Q: The target is DNA topoisomerase IV from Bacteroidota, possibly a single domain of it: MKKLLILPLLLLLASCYNQERNCKDFKTGKFTFTQVIDSVQKTSTFERSENLQIETFEGKTDTASVRWVNDCECVLQKLNPKNMQEKKSISMRIVTTKKNTYTFEYSYVGEAKKEKGTVTKID

The starting binder is a nanobody of 116 residues: EVQLVESGGGLVQPGRSLTLSCAASGFTLSKFVNGWYRQAPGKQRELVAAIHKDSTVYADSVKGRFTISRDNAKNSIYLQMNSLRPEDTALYYCAAIDQEKNTYYWGQGTQVTVSS

This is the structural model for those sequences.
Amino acid sequence: MKKLLILPLLLLLASCYNQERNCKDFKTGKFTFTQVIDSVQKTSTFERSENLQIETFEGKTDTASVRWVNDCECVLQKLNPKNMQEKKSISMRIVTTKKNTYTFEYSYVGEAKKEKGTVTKID
Amino acid sequence: EVQLVESGGGLVQPGRSLTLSCAASGFTLSKFVNGWYRQAPGKQRELVAAIHKDSTVYADSVKGRFTISRDNAKNSIYLQMNSLRPEDTALYYCAAIDQEKNTYYWGQGTQVTVSS
Repeated sequence: MKKLLILPLLLLLASCYNQERNCKDFKTGKFTFTQVIDSVQKTSTFERSENLQIETFEGKTDTASVRWVNDCECVLQKLNPKNMQEKKSISMRIVTTKKNTYTFEYSYVGEAKKEKGTVTKID
Repeated sequence: EVQLVESGGGLVQPGRSLTLSCAASGFTLSKFVNGWYRQAPGKQRELVAAIHKDSTVYADSVKGRFTISRDNAKNSIYLQMNSLRPEDTALYYCAAIDQEKNTYYWGQGTQVTVSS
């Protein structure tokens, strides 16, 4: 009985190490995000410093401020919004990390719809 | 009272340099995102450069030629514009952006004209 209690505890510790997120590796750098839209692969690139992000998609740039509320969550706000929707802040959460990739969820603050995806760090 | 005042614009020949200045009063610039924007006639306003804490970004069209900086003691930001081109001709605005209130403070603008 006591040996079985020790074994489950050790397994729990091993499980924690296998599920650890390392969000700090993704606070800054250069990244790509690729998705398939209408059977066509579309790729955007973005550069993130600790406080600012610039995205390039199909030759157009879009910049945002970045405010990290913890290691894995930030709020983005576009610096040159083109319409009322773009004036809304964006909540972004890193869900999982693995080597040079992370998965994320994001939504405009106050809206229930969440977008999901996978990002690859390229530097 | 919150104010942003730009200066340093003018008429210059292509290839020359200008430095724009923006002084803030009534608030502390370093608490906000600061930026330089420009608007050419018949075009939409575009972000030229932004600074927030230790981070900067630039529009692709000005990378390597323009540099944004901030002097917290003078509560001012600057835009060093080198190798000016005719397509840089625009009214240049200073802005401060309160991220938490989603509020923009704008200056009146300073005209930059690049022509031979």

How does it sit on the target?

A: Every structure and binding outcome here is computed, not measured. Numbering is sequential along each chain rather than by an antibody scheme, and residues are the binder's unless marked as the target's.

Val33 in CDR1 and framework residues Tyr37 and Leu47 gather around target Leu79, while the Arg45 backbone hydrogen-bonds to target Asn80. In CDR2, His52, Lys53, Ser55 and Val57 cover a patch around target Asn51 and Leu52. In CDR3, Gln99, Asn102 and Tyr104 hydrogen-bond to target Ser65, Gln77 and the Lys78 backbone, respectively.

Q: Ile51 grazes target Leu52, His52 lies against target Asn51 and Leu52, and Asn102 bonds to target Gln77 and the Lys87 backbone. Is the binder worse after Ile51Phe, His52Ser and Asn102Leu?

A: Yes, it is predicted to bind far worse, with no reliable placement. Leucine cannot make asparagine's side-chain hydrogen bonds, which may contribute, but the three edits cannot be separated.

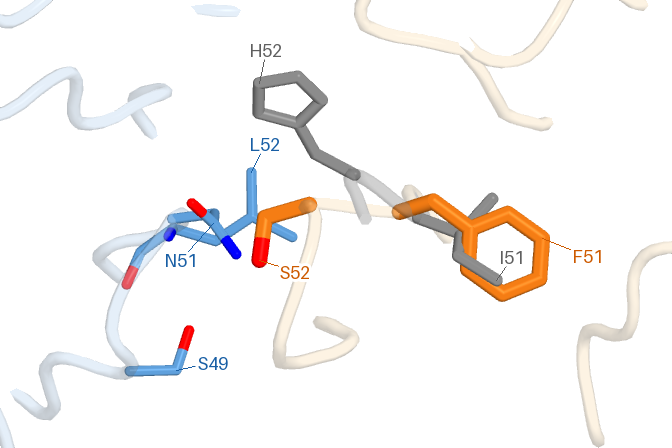
His52Ser and Ile51Phe are overlaid on the earlier pose near target Ser49, Asn51 and Leu52, with old side chains gray, new ones orange and target residues blue. Throughout, dashed lines are the polar contacts of just the one model drawn; a bond that most other predictions lack is treated as absent in the text.

Q: Ser55 hydrogen-bonds to target Ser49 and Asn51, and Ile97 brushes target Gln77 and Leu79. Do Ser55Gln and Ile97Tyr strengthen binding?

A: No, predicted binding gets weaker, and the pose is uncertain. Both replacements are larger, so crowding is plausible.

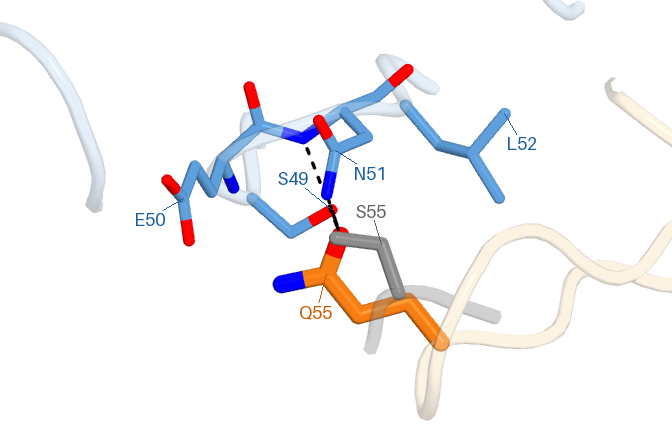
Ser55Gln is shown with target Ser49, Glu50, Asn51 and Leu52.

Q: Tyr104 bonds to the target's Lys78 backbone and rests against its Pro81. How does Tyr104Arg fare against the starting design?

A: It fares better in the prediction and becomes the working design. Arginine keeps both contacts and adds a hydrogen bond to the target's Leu79 backbone, while Gln99 gains contact with target Gln77. A flexible side chain with several hydrogen-bond donors probably suits these backbone carbonyls.

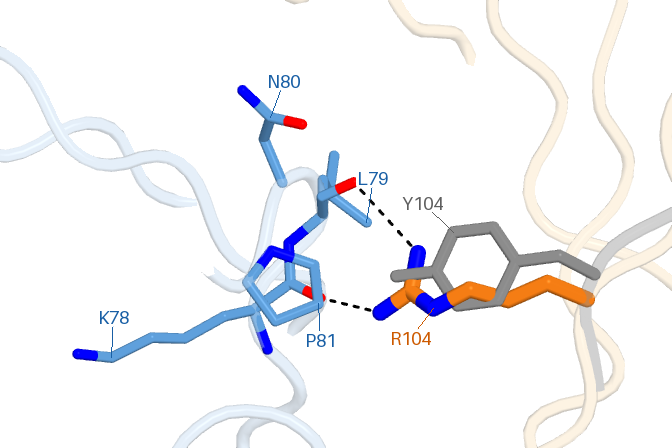
Tyr104Arg is shown with target Lys78, Leu79, Asn80 and Pro81.

Q: Ala50 lightly touches target Leu52 and Leu79, Lys53 leans on target Asn51, and Tyr58 grazes target Ile54. Say whether Ala50Trp, Lys53Thr and Tyr58Val raise binding.

A: They don't; they lower predicted binding sharply, leaving no dependable pose. Tryptophan may be too large for alanine's space, though its effect is not isolated.

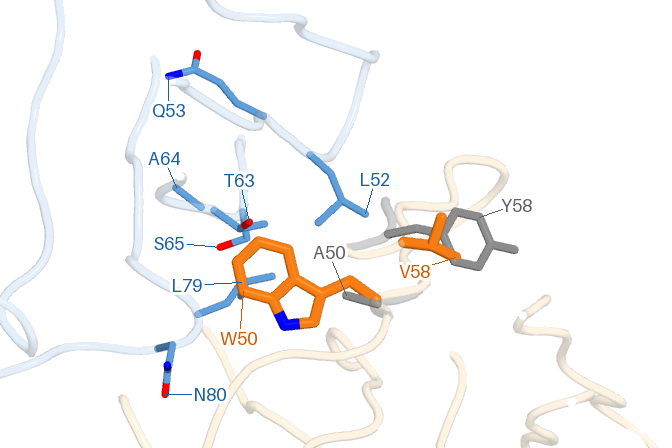
Ala50Trp and Tyr58Val are overlaid on the earlier pose near target Leu52, Thr63 and Leu79.

Q: Asn34 has no consistent target contact, while Val57 touches target Leu52, Ile54 and Thr63. Is the variant with Asn34Asp and Val57Ala a stronger binder?

A: Yes, it is modelled as stronger, and both edits join the working design. Asp34 still lacks a steady partner, Ala57 keeps only target Ile54, and Val33 gains target Ser65. A smaller residue at 57 may let the surfaces settle together, or Asp34 may act indirectly.

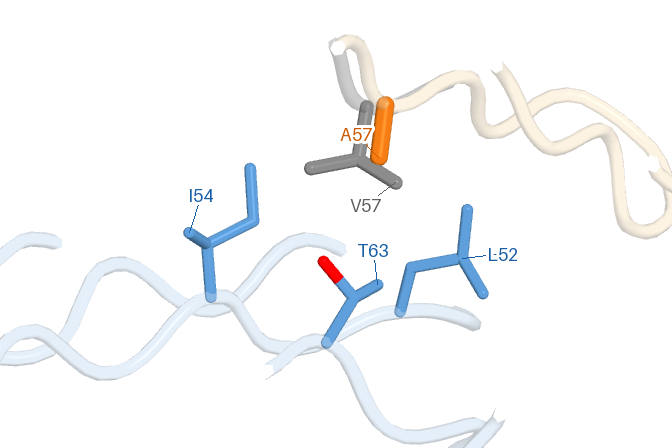
Val57Ala is shown with target Leu52, Ile54 and Thr63.

Q: His52 hydrogen-bonds to target Asn51, Ile97 now rests on target Leu79, and Gln99 bonds to target Ser65 and Gln77. Summarise the consequence of His52Ala, Ile97Leu and Gln99Glu.

A: Greatly reduced predicted binding, in a different pose. Ala52 meets target Leu79, and Leu97 meets target Ile54 and Thr61. Glu99 bonds to target Thr61, Thr63 and Asn80 but lies near target Asp62, whose like charge may be a cost.

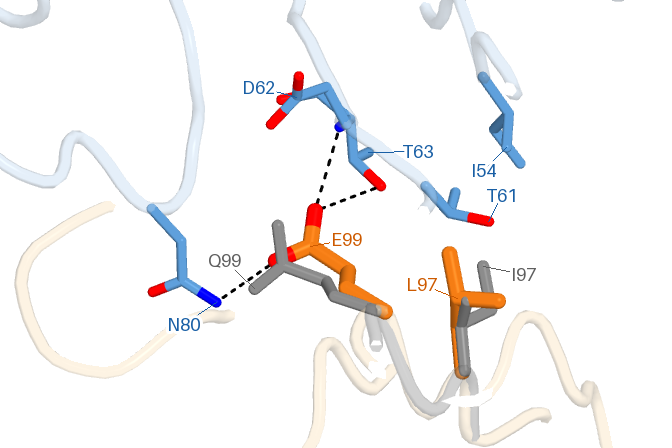
Gln99Glu and Ile97Leu are shown in the variant's pose near target Ile54, Thr61, Asp62 and Thr63.

Q: Thr56 skims target Leu52, Ile97 contacts target Leu79, and Arg104 bonds to the target backbone. Is the binder worse after Thr56Ile, Ile97Tyr and Arg104Leu?

A: Yes, far worse by prediction, and its position is unresolved. Losing arginine's hydrogen-bond donors is a likely cost, and Tyr97 again appears in a weaker variant, but neither is tested alone.

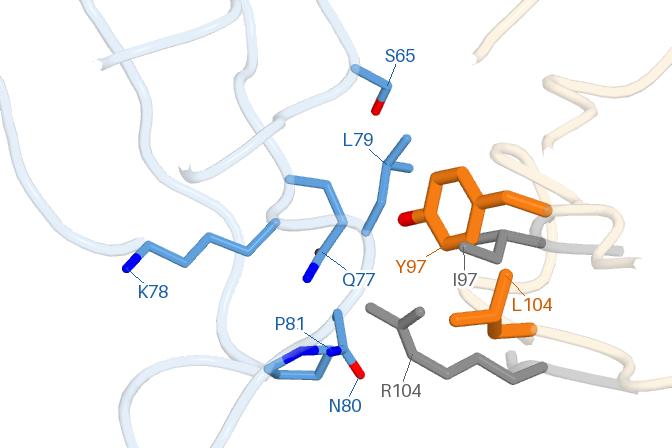
Ile97Tyr and Arg104Leu are shown with target Gln77, Lys78, Leu79 and Pro81.

Q: Ala50 just reaches target Leu52 and Leu79. Does Ala50Arg alone strengthen binding?

A: No, computed binding gets much weaker, with no trustworthy pose. Together with the tryptophan variant, this suggests that there is little room beside those leucines, which are also poor partners for a charge.

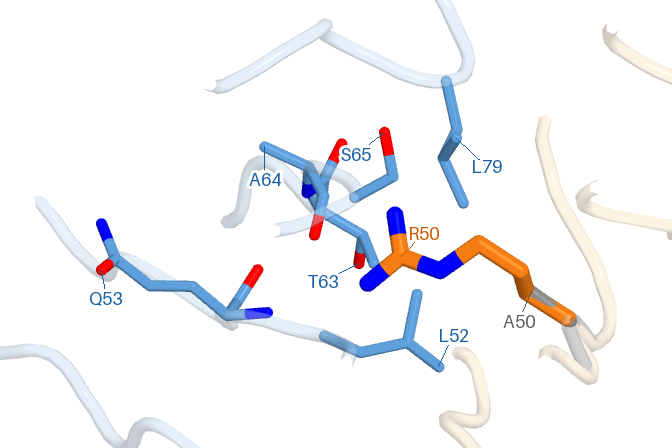
Ala50Arg is overlaid on the earlier pose near target Leu52, Thr63 and Leu79.

Q: Leu29 has no regular target contact, and Asn102 bonds to the target's Lys87 backbone. How does the variant with Leu29Phe and Asn102Ser fare?

A: It is predicted to fare far worse. Ser102 bonds to target Gln77, Gln99 stops resting against that residue, and Phe29 finds no steady partner. These contacts hardly explain so large a drop; phenylalanine might disturb the shape of CDR1.

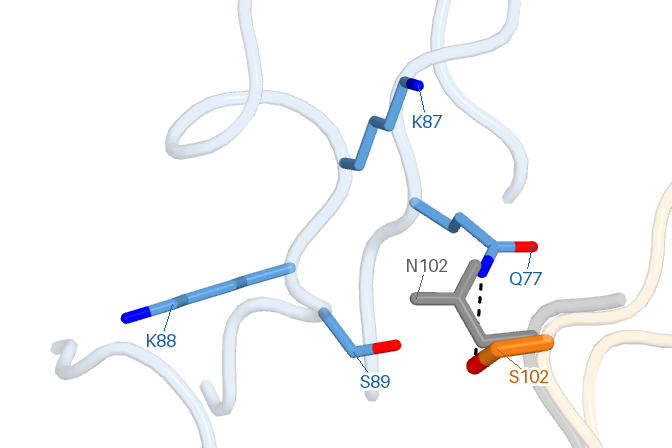
Asn102Ser is shown with target Gln77, Lys87, Lys88 and Ser89.

Q: Ser55 bonds to target Ser49 and Asn51, Thr56 grazes target Leu52, and Asn102 bonds to target Lys87. Say whether Ser55Thr, Thr56Ser and Asn102Asp raise binding.

A: They don't; they lower it in the prediction. Thr55 lies against target Leu52 and Ile54 without serine's hydrogen bonds, while Ser56 and Asp102 make only glancing contact. Leu47 gains target Asn80, but Val33 and Tyr37 lose their close fit around target Leu79. The losses probably outweigh the gains.

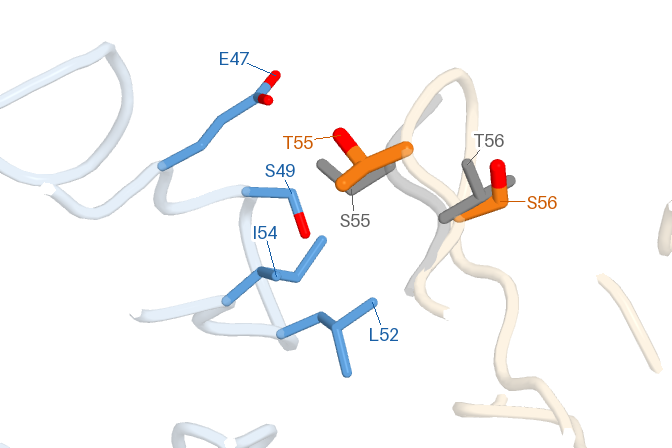
Ser55Thr and Thr56Ser are shown in the variant's pose near target Ser49, Leu52 and Ile54.

Q: Lys53 leans on target Asn51. Is the Lys53Leu variant a stronger binder than the working design?

A: No, it is modelled as about equivalent and is not kept. Leucine makes the same contact, suggesting that lysine's charge matters little here.

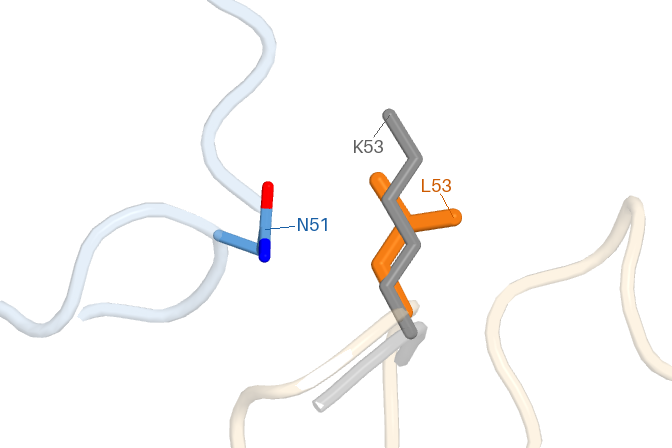
Lys53Leu is shown with target Asn51.

Q: Gln99 engages target Ser65 and Gln77, and Asn102 the target's Lys87 backbone. Summarise the consequence of Gln99Glu with Asn102Ser.

A: Essentially unaltered predicted binding, so neither edit is adopted. Glu99 keeps the bond to target Ser65, and Ser102 bonds to target Gln77, perhaps offsetting the contacts lost.

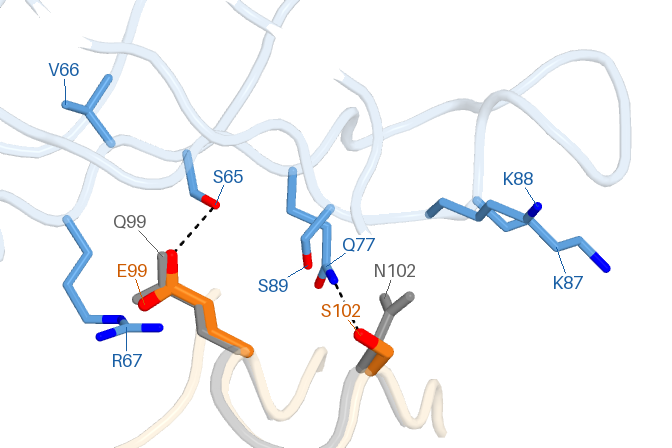
Gln99Glu and Asn102Ser are shown with target Ser65, Arg67, Gln77 and Lys87.

Q: Starting from those same polar contacts, is the binder worse after Gln99Leu and Asn102Trp?

A: Yes, it is expected to bind far worse, and no clear pose emerges. Hydrophobic replacements probably suit this hydrogen-bonding patch poorly, and tryptophan adds considerable bulk.

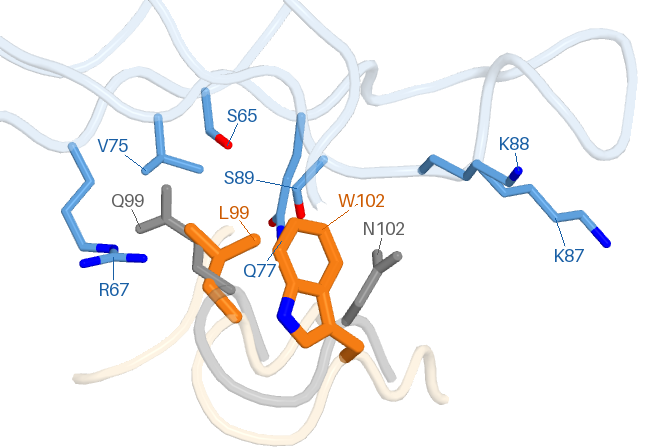
Gln99Leu and Asn102Trp are overlaid on the earlier pose near target Ser65, Gln77 and Lys87.

Q: Asp98 only brushes target Gln77. Does Asp98Thr strengthen binding?

A: No, predicted binding gets much weaker, without a reliable placement. So faint a contact does not explain that. Aspartate may help shape CDR3 in a way that neutral, branched threonine cannot.

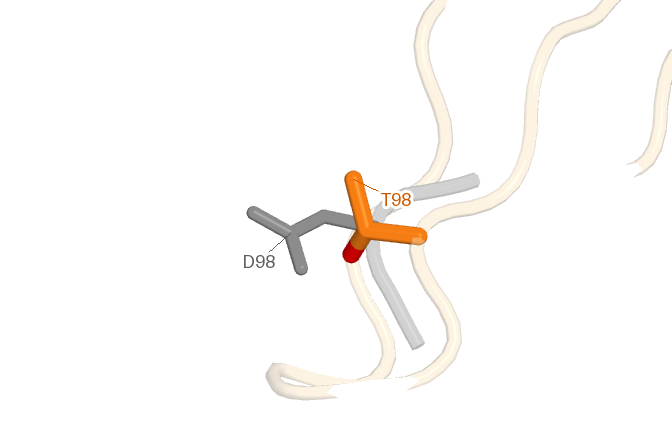
Asp98Thr is shown with no target residue near enough to draw.

Q: His52 bonds to target Asn51 and lies against target Leu52. How does His52Ala fare by itself?

A: It fares far worse in the prediction, and the pose is uncertain. With the rest of the working design unchanged, histidine's contacts seem to help seat CDR2.

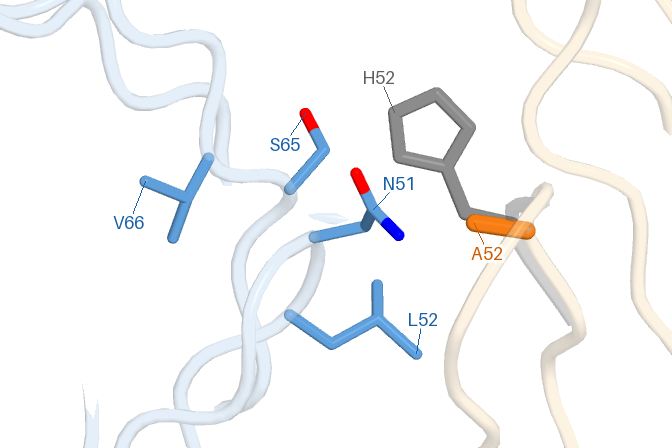
His52Ala is overlaid on the earlier pose near target Asn51, Leu52, Ser65 and Val66.

Q: His52 bonds to target Asn51, Gln99 to target Ser65 and Gln77, and Asn102 to target Lys87. Say whether His52Ala, Gln99Glu and Asn102Gly together raise binding.

A: They don't; computed binding is about flat, and the working design stays. The pose changes, putting Ala52 against target Leu79 and Asn80, with Gly102 scarcely in contact. Glu99 again bonds to target Thr61, Thr63 and Asn80 near target Asp62, but now adds a salt bridge to target Lys82. That may help this variant hold level where the earlier repositioned one does not.

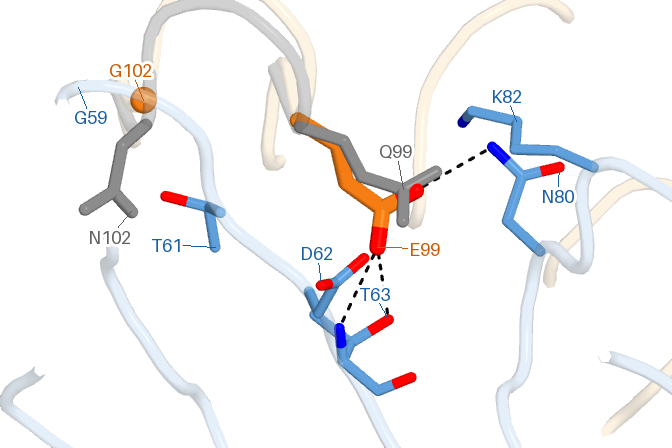
Gln99Glu and Asn102Gly are shown in the variant's pose near target Thr61, Asp62, Asn80 and Lys82.

Q: Val33 sits against target Ser65 and Leu79, and Thr56 skims target Leu52. Is the variant with Val33Gln and Thr56Ile a stronger binder?

A: No, it is predicted to be weaker. Gln33 only grazes target Leu79, Ile56 stays peripheral, and Gln99 no longer rests against target Gln77. Losing valine's compact hydrophobic contact is the likelier cause, though it is not isolated.

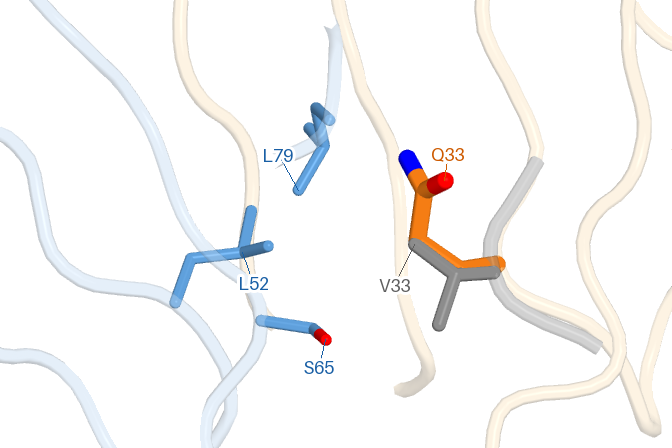
Val33Gln is shown with target Leu52, Ser65 and Leu79.

Q: Asp98 makes just its faint contact with target Gln77. Summarise the consequence of Asp98Glu.

A: Roughly unaltered binding in the prediction, and the edit is not kept. Glu98 is equally marginal, while Asn102 gains contact with target Lys87 and Gln99 loses target Gln77. Set beside threonine, this suggests that the acidic group matters more than side-chain length.

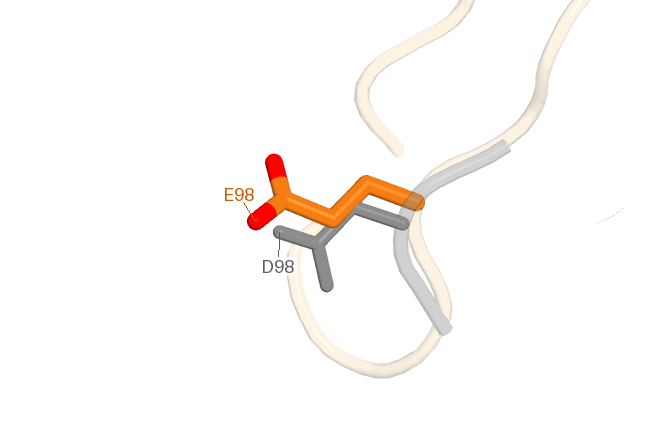
Asp98Glu is shown with no target residue near enough to draw.

Q: His52 engages target Asn51 and Leu52, Ile97 target Leu79, and Asn102 the target's Lys87 backbone. Is the binder worse after His52Ala, Ile97Leu and Asn102Ser?

A: No, it is predicted to bind better, and all three edits are carried forward. Ala52 still touches target Asn51 and Leu52, Leu97 rests against target Gln77, and Ser102 hydrogen-bonds to target Gln77 and Ser89. Leu47 leaves target Thr63 and takes over target Asn80 from Tyr37 and Arg45.

Each edit also appears in a much weaker variant, so the gain seems to depend on the combination. A better fit around target Gln77 may make histidine dispensable.

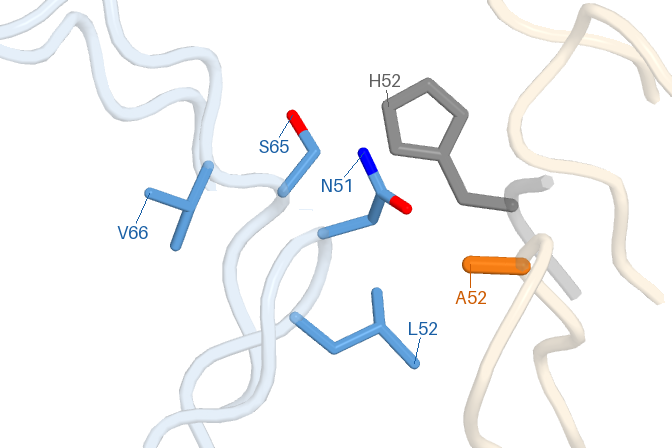
His52Ala is shown with target Asn51, Leu52, Ser65 and Val66.

Q: Which design is best overall?

A: The one carrying Asn34Asp, His52Ala, Val57Ala, Ile97Leu, Asn102Ser and Tyr104Arg. It is predicted to bind far better than the start, with a confidently modelled interface. Its sequence is: EVQLVESGGGLVQPGRSLTLSCAASGFTLSKFVDGWYRQAPGKQRELVAAIAKDSTAYADSVKGRFTISRDNAKNSIYLQMNSLRPEDTALYYCAALDQEKSTRYWGQGTQVTVSS

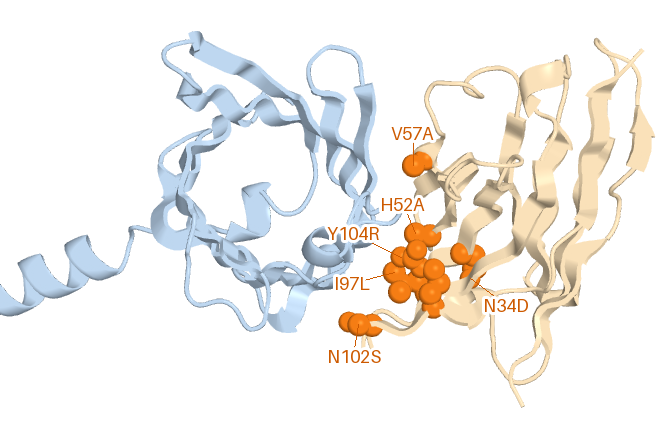
The whole complex is shown with the target pale blue, the binder pale orange and side chains that differ from the start as orange spheres.

Q: What does this target want from a binder?

A: The predictions favor a hydrophobic cluster around target Leu79, supplied by Val33, Tyr37 and Leu47, with hydrogen bonds around it. Arg104, which bonds to the target's Lys78 and Leu79 backbone, is the one improvement traced to a single edit. Polar side chains are also favored at Ser55, facing target Ser49, at Gln99, along target Ser65 to Arg67, and at Ser102, between target Gln77 and Ser89. Framework Asp60 bonds to target Thr61, though no variant tests it.

In CDR2 they favor alanine at 50 and, alongside Asp34, at 57, while position 53 accepts lysine or leucine. Alanine at 52 comes out ahead only with both Leu97 and Ser102. Position 98 appears to need an acidic residue despite hardly meeting the target.

They disfavor bulk at 50, threonine at 98 and removing His52 on its own. With less certainty, because those edits come in groups, they also disfavor glutamine at 33, phenylalanine at 29, larger residues at 55, tyrosine at 97, and leucine or tryptophan in place of the hydrogen-bonding side chains of CDR3.